The target is a RadC-like JAB domain-containing protein from an unclassified Sphingomonas, and this sequence may be just one domain of it. The site combines a helix face, strand residues and the C-terminal tail, and the binder is an antibody Fv.

Target sequence: MAVGPMIDRASELGSASLILVHNHPSGDPTPSRQDIELTLKISAEAGRHDIVVIDHLIVGAEKIYSFHRAGLLA

Starting Fv: VH: QVQLQQPGAELVKPGTSMKLSCKASGYSIDGATMHWVKQRPGQGLEWIGMIIPLVDNTKYNENFKSKATLTVDKSSSTAYMQFSSLTSEDSAVYYCVRIDPPLDIDDDGKIYWGQGTTLTVSS VL: DIVLTQSPASLAVSLGQRATISCRASESVDIYGFSLLHWYQQKPGQPPKLLIFRASNLESGIPVRFSGSGSRTDFTLTINPVEADDVATYYCHQTLRTQSTFGSGTKLEIK

In silico complex, binder last:
């Protein structure tokens, strides 16, 4: 889903915060460079609408990566 | 073992600009962050800002946005903080702090401190 | 900004006794049941040394006489028993936000 429409929908629903979740088919939850860049872009766009991205979780086979725990989100 | 190398001391004149360095050695972890902290003599610790080296993204304490610029040279594993127009209020010890993220929500990250650079802005 | 209020500002304790240092956050520093609140010891001319991470976890190589407790907004560092080597300034540090903040410090002395 594109960032703009996702944030517009959250704003229309009156959401104050978001948690992003996806999985890696490989089972390794380590984020790619592109995952990090997209997450920062989503967070910036959400902030322009007064929506806080609380976290981005990548679910692997046995581990969960948290962008917030990694210090990559506000 | 991660180590952060900073020059021990720098002496500069007011009104100049300069760049402090922080060279990381040891293993690199993508998505790690590099932070900078100020401590004036006999005073507490003040967060300046951070940079995400992998994607070159920065965030600053509002009080330091017009004073400091953070950059990184990934080829040399060196983070930099550049000052604009120095004043005596900038005299302090400056630490670089590397935070390696936990690789699982249940794991611990690691926090590493440099030895600090004592910056003296002489009148 | 999350403000961390430490008390007391200074503390004098006899050797072998218990020292207790408080840190109160202006808002919760918890996420997913983890408290992102850390304790440091700093001696003159040295960088801060990590003692306790995530409120209660002892850093490798730190003596067990250091312990931490608390959650959300109220945290405590305990040194028991106090030894001469513990003369230092102690700081709490939150990393819940990218803009981390520090307490104003507590100076520990031996009386």
């Amino acid at each position: 889903m594109a960032v703009g429409p996702m944030i517009d929908r959250a704003s229309e629903l009156g959401s104050a915060s978001l948690i992003l979740v996806h999985n890696h088919p490989s089972g390794d939850p380590t984020p790619s460079r592109q995952d990090i860049e997209l997450t920062l872009k989503i967070s910036a766009e959400a902030g322009r609408h007064d929506i806080v991205v609380i976290d981005h979780l990548i679910v692997g086979a046995e581990k969960i990566y948290s962008f917030h725990r990694a210090g990559l989100l506000a | 073992q991660v180590q952060l190398q900073q020059p021990g001391a720098e002496l500069v004149k007011p009104g100049t600009s300069m760049k402090l360095s922080c060279k990381a050695s040891g293993y690199s972890i993508d998505g790690a962050t590099m932070h900078w902290v100020k401590q004036r003599p006999g005073q507490g610790l003040e967060w300046i800002g951070m940079i995400i080296p992998l994607v070159d993204n920065t965030k600053y304490n509002e009080n330091f946005k017009s004073k400091a610029t953070l950059t990184v040279d990934k080829s040399s594993s060196t983070a930099y903080m550049q000052f604009s127009s120095l004043t005596s209020e900038d005299s302090a010890v400056y630490y670089c702090v590397r935070i390696d993220p936990p690789l699982d929500i249940d794991d611990d990250g690691k926090i590493y401190w440099g030895q600090g650079t004592t910056l003296t802005v002489s009148s | 900004d999350i403000v961390l209020t430490q008390s007391p500002a200074s503390l004098a304790v006899s050797l072998g006794q218990r020292a207790t240092i408080s840190c109160r956050a202006s808002e919760s520093v918890d996420i997913y049941g983890f408290s992102l609140l850390h304790w440091y010891q700093q001696k003159p001319g040295q960088p801060p040394k990590l003692l306790i991470f995530r409120a209660s976890n002892l850093e490798s190589g730190i003596p067990v006489r250091f312990s931490g407790s608390g959650s959300r907004t109220d945290f405590t560092l305990t040194i028991n028993p106090v030894e001469a080597d513990d003369v230092a300034t102690y700081y709490c540090h939150q990393t819940l936000r990218t803009q981390s903040t520090f307490g104003s410090g507590t100076k520990l002395e031996i009386k």

All structures and binding effects here are computed predictions, not measurements. Numbering runs sequentially along each chain, without an antibody numbering scheme.

At the start, heavy-chain CDR-H2 lies against the target helix carrying R33, I36, E37 and L40. CDR-H3 follows target K63 to A70, while the light-chain loops reach target D55, H68, R69 and the tail.

Round 1 combines heavy-chain L103A with light-chain Y32P/R97Q. Y32 hydrogen-bonds to target D55 and packs against it and L57, while L103 and R97 only graze target K63 and A74, respectively. Should the binder carry all three, its predicted affinity falls sharply against the starting design. No reliable pose emerges. Losing the tyrosine's ring and hydroxyl is the likeliest cause, though the mutations can't be separated.

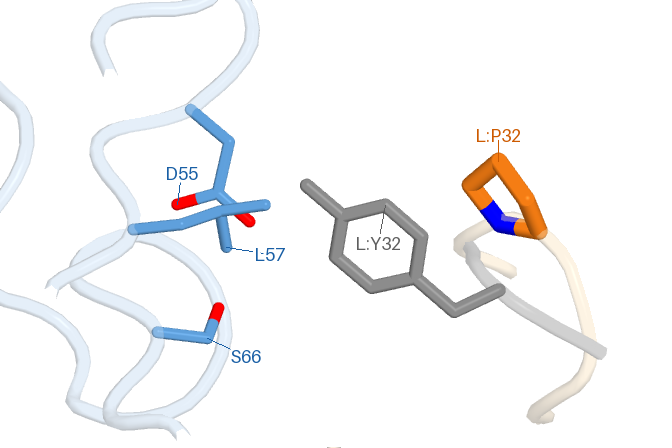
Light-chain Y32P beside target D55, L57 and S66, with the old side chain gray, the new one orange and target residues blue. Throughout, dashed lines are the polar contacts of just the one model drawn; some don't hold up in repeat predictions, and the text doesn't count them.

Round 2 tries heavy-chain L103M with light-chain L36V/T98S. L103 brushes target K63, L36 brushes target H68 and R69, and T98 hydrogen-bonds to the backbone of target L73. Introducing these is predicted to leave binding about the same, and they are not kept. M103 packs against target T30 and Y65, V36 has no steady contact, and S98 only skims the tail. Small gains and losses may cancel.

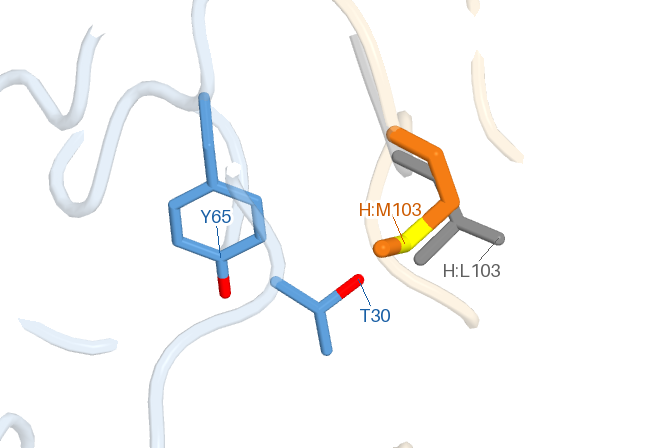
Heavy-chain L103M with target T30 and Y65.

Round 3 is light-chain R54K, where the arginine sits near the like-charged target R69. Modelled binding is flat against the best design so far, still the start. Light-chain L36 now packs on R69, but lysine keeps the positive charge, so any repulsion presumably remains.

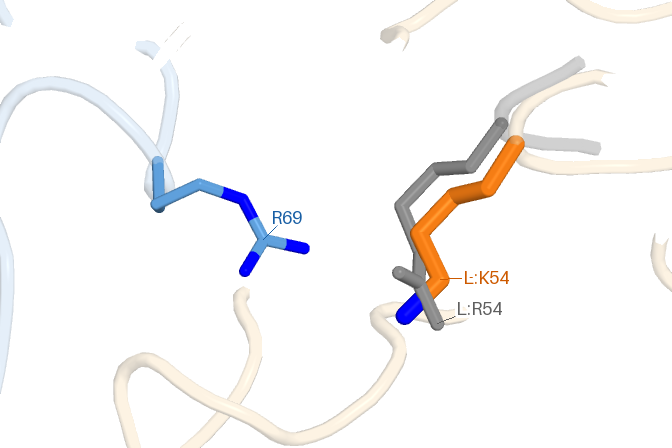
Light-chain R54K near target R69.

Round 4 makes light-chain F34V, replacing a ring that rests on target R69. Predicted affinity is maintained, and the starting design stays. Valine makes no steady target contact, which suggests the ring contributes little.

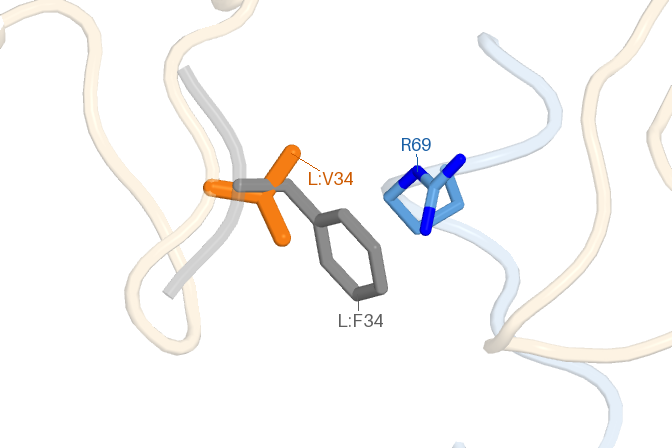
Light-chain F34V near target R69.

Round 5 is heavy-chain L103P, at the CDR-H3 leucine that grazes target K63. With this mutation, affinity is expected to rise, making it the best design so far. Proline only brushes target K63 and I64, so contacts don't explain the gain. Following two other prolines, it may stiffen the loop and position heavy-chain D104 and I105 for their hydrogen bonds to the target I64 backbone.

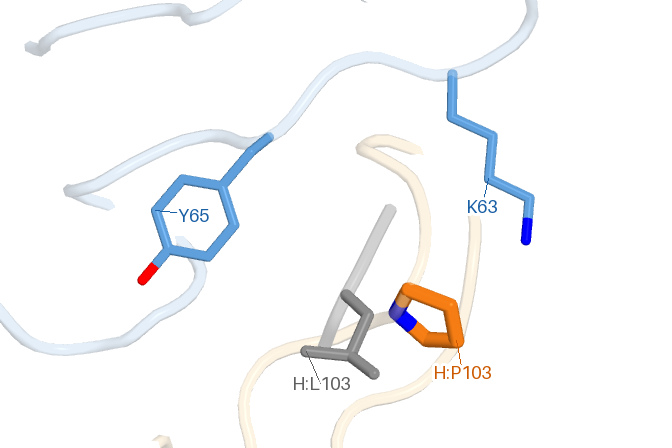
Heavy-chain L103P with target K63 and Y65.

Round 6 adds heavy-chain D106Y and light-chain T98I. D106 lightly touches target R69, and T98 at this point hydrogen-bonds to the backbone of target G71 and L73. Introducing the pair raises predicted binding, and both carry forward. Y106 still only grazes R69, while I98 packs against target L72, L73 and A74. A branched hydrocarbon suits that nonpolar tail and may outweigh the lost hydrogen bonds, but neither mutation is tested alone.

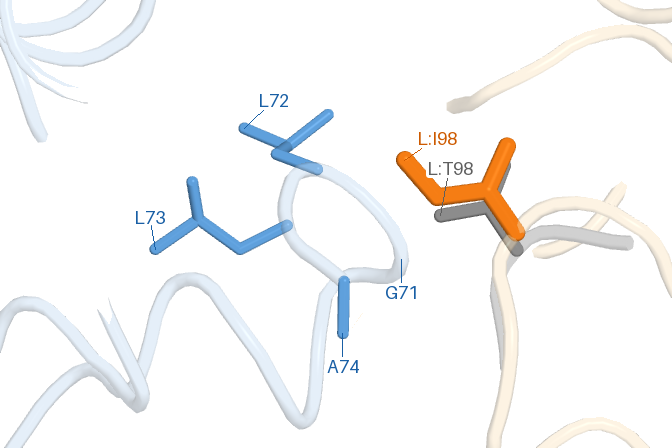
Light-chain T98I with target G71, L72, L73 and A74.

Round 7 tries heavy-chain I29L, at a CDR-H1 position with no steady target contact. Computed binding is level with the best design so far, which stays. Leucine makes no steady contact either, as one might expect of a conservative swap outside the interface.

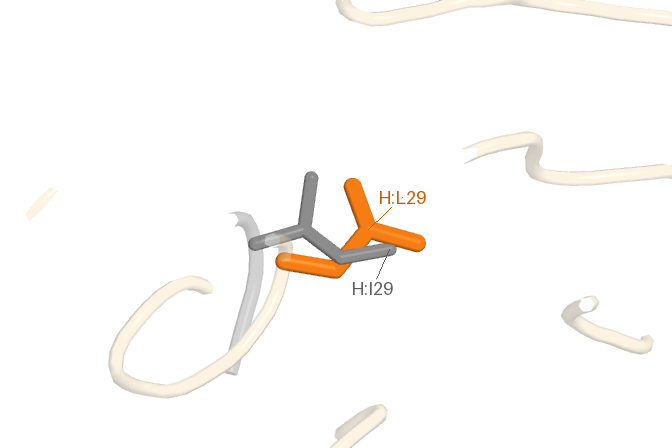
Heavy-chain I29L, with no target residue close enough to draw.

Round 8 is heavy-chain V55W, where the CDR-H2 valine nestles against target R33, I36 and E37. Predicted affinity is far worse, and the mutation is dropped. The model finds no convincing placement for the Fv. Valine already lies against the helix, so there is probably no room for an indole.

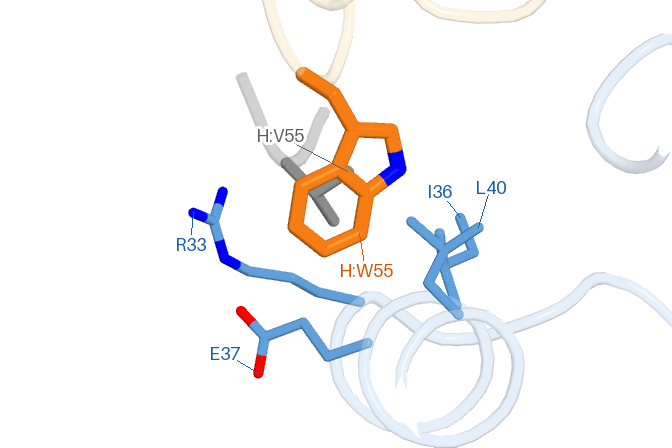
Heavy-chain V55W with target R33, I36, E37 and L40.

Round 9 brings light-chain Y32E/I98L. Y32 hydrogen-bonds to and packs on target D55, and I98 covers target L72 to A74. Should the binder carry both, its modelled affinity drops steeply, so neither stays. The pose becomes uncertain. Glutamate removes the ring and would put a negative charge beside an aspartate, making it the stronger suspect, though leucine might also fit the tail less well.

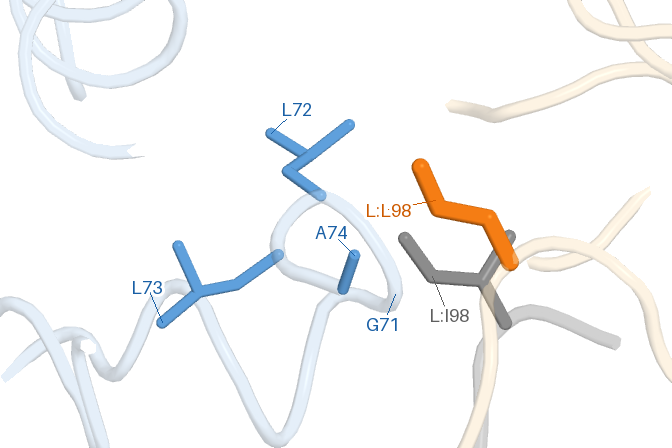
Light-chain I98L with target G71, L72, L73 and A74.

Round 10 combines heavy-chain I99F/K110I with light-chain L96Y. Neither heavy-chain residue steadily touches the target, while L96 packs on target H68 and makes a backbone hydrogen bond to it. Introducing the three is predicted to raise binding, giving a new best design so far. F99 reaches target A70, Y96 keeps both interactions with H68, and I110 stays out of contact. The phenyl ring plausibly fills space over the small alanine, and tyrosine may pack better on histidine, but the credit belongs to the set.

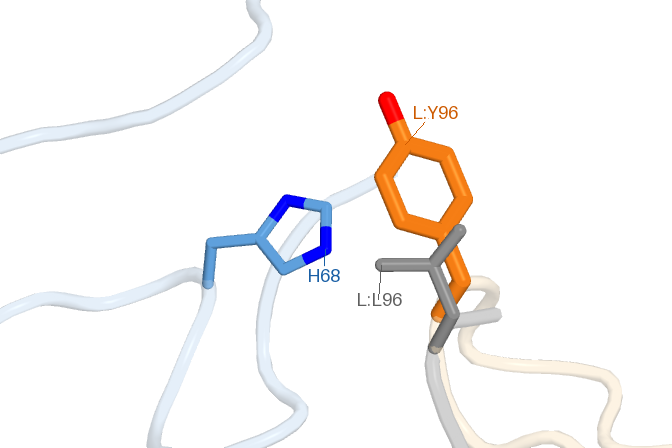
Light-chain L96Y with target H68.

Round 11 makes light-chain Y32I on its own, again replacing the tyrosine that meets target D55. Predicted binding is down against the best design so far, so tyrosine stays. Isoleucine only grazes target I19, and a new salt bridge between heavy-chain D108 and target R69 doesn't make up the loss. Hydrophobicity alone seems insufficient: like proline and glutamate, isoleucine lacks the long ring and hydroxyl that engage D55.

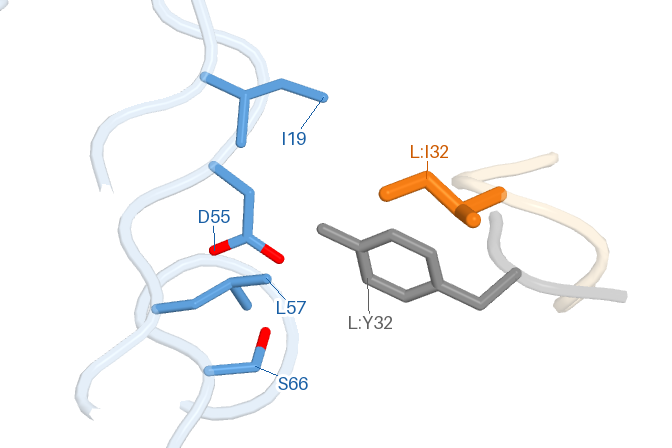
Light-chain Y32I with target I19, D55, L57 and S66.

Round 12 is heavy-chain F99S, at the phenylalanine that packs on target A70. Computed affinity is much worse, and F99 stays. There is no trustworthy pose to inspect. Serine probably leaves a gap or loosens the base of CDR-H3. Since the earlier isoleucine supported a pose without steadily touching the target, nonpolar bulk may matter beyond the A70 contact.

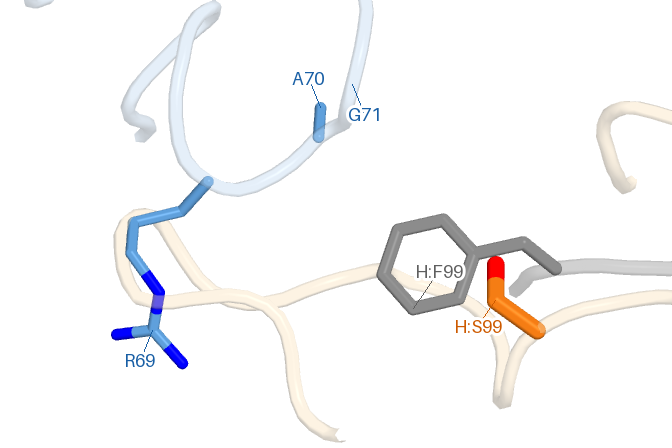
Heavy-chain F99S laid onto the earlier design's pose, with target R69, A70 and G71.

Round 13 tries heavy-chain N57T/P101T with light-chain L36F. N57 packs on target L40, P101 packs on target A70, and L36 skims target H68 and R69. With these mutations, affinity is expected to fall a long way, and all are discarded. The complex can't be modelled with confidence. Losing the proline could relax CDR-H3, but a disturbed helix contact or a crowding phenylalanine could also be responsible.

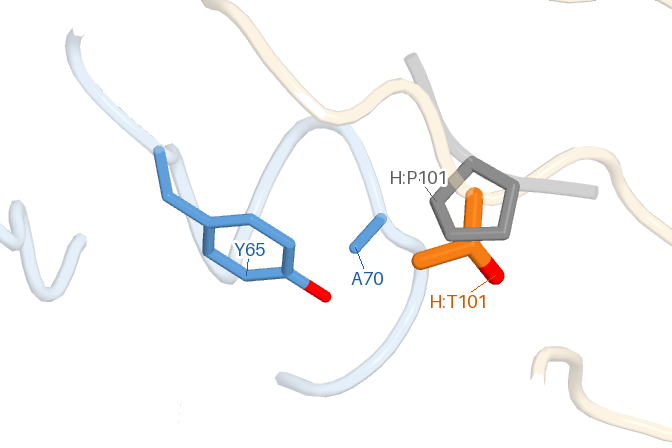
Heavy-chain P101T with target Y65 and A70.

Round 14 combines heavy-chain T33W/P101L with light-chain F34T. T33 brushes target A70 and L72, P101 sits on A70, and F34 by now only grazes target R69. Introducing these greatly lowers predicted binding, so the best design so far stands. No dependable pose results. Tryptophan and leucine may overfill the space around A70. Both variants lacking P101 fare badly, which hints at a role for that proline without isolating it.

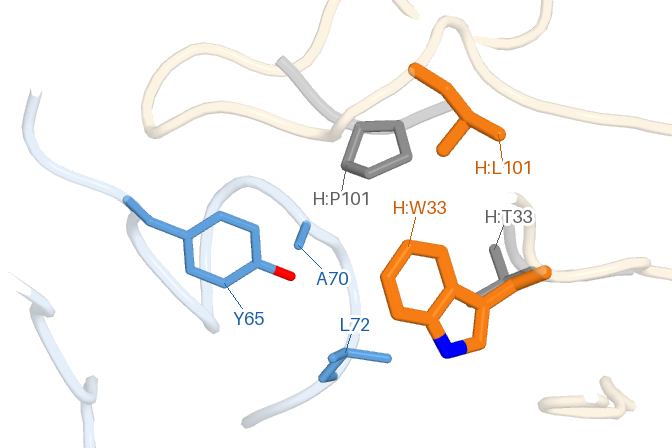
Heavy-chain T33W/P101L laid onto the earlier design's pose, with target Y65, A70 and L72.

Round 15 is heavy-chain D108S, at a CDR-H3 aspartate that only lightly touches target R69. Modelled binding is far below the best design so far, and D108 stays. Serine has no steady target contact, and heavy-chain F99 loses its packing on target A70. The small direct contact hardly explains so large a loss. The aspartate may hold the loop in shape or offset the positive charge around R69.

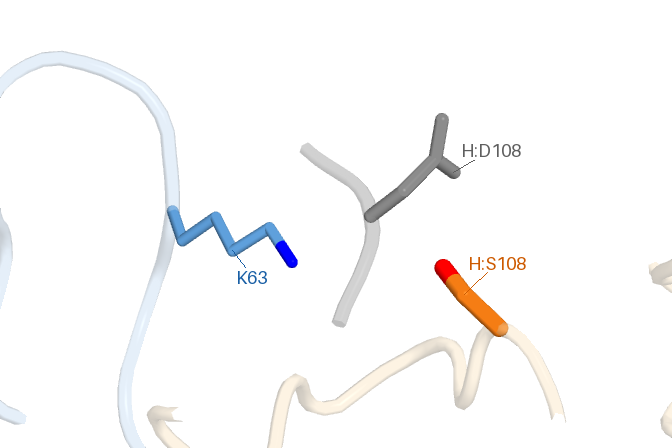
Heavy-chain D108S, with the old binder laid onto the new pose and target K63 drawn.

The best design overall is the one from round 10, carrying heavy-chain I99F/L103P/D106Y/K110I and light-chain L96Y/T98I. Its predicted binding is far better than the start's, and its interface is modelled with confidence.

Final Fv: VH: QVQLQQPGAELVKPGTSMKLSCKASGYSIDGATMHWVKQRPGQGLEWIGMIIPLVDNTKYNENFKSKATLTVDKSSSTAYMQFSSLTSEDSAVYYCVRFDPPPDIYDDGIIYWGQGTTLTVSS VL: DIVLTQSPASLAVSLGQRATISCRASESVDIYGFSLLHWYQQKPGQPPKLLIFRASNLESGIPVRFSGSGSRTDFTLTINPVEADDVATYYCHQTYRIQSTFGSGTKLEIK

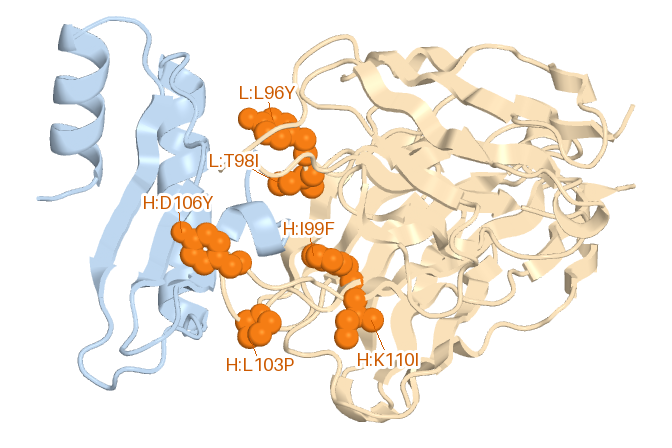
The whole final complex, with the target pale blue, the binder pale orange and side chains that differ from the start as orange spheres.

For this target, the predictions favor a proline-rich CDR-H3 that hydrogen-bonds to the target I64 backbone through heavy-chain D104 and I105, and to target R69 through the backbone of I105 and D107. They favor proline at heavy-chain 103, aspartate at 108 and nonpolar bulk at 99 by target A70. The target helix appears to want a compact hydrophobe at heavy-chain 55, and target D55 is best served by tyrosine at light-chain 32. With less certainty, because they arrive alongside other mutations, isoleucine at light-chain 98 suits the nonpolar tail and tyrosine at light-chain 96 suits target H68.

The predictions argue against a large ring at heavy-chain 55, serine at heavy-chain 99 or 108, and giving up light-chain Y32. More tentatively, they discourage replacing heavy-chain P101 or placing an acid beside target D55. The single swaps at heavy-chain 29 and light-chain 34 and 54 make little predicted difference.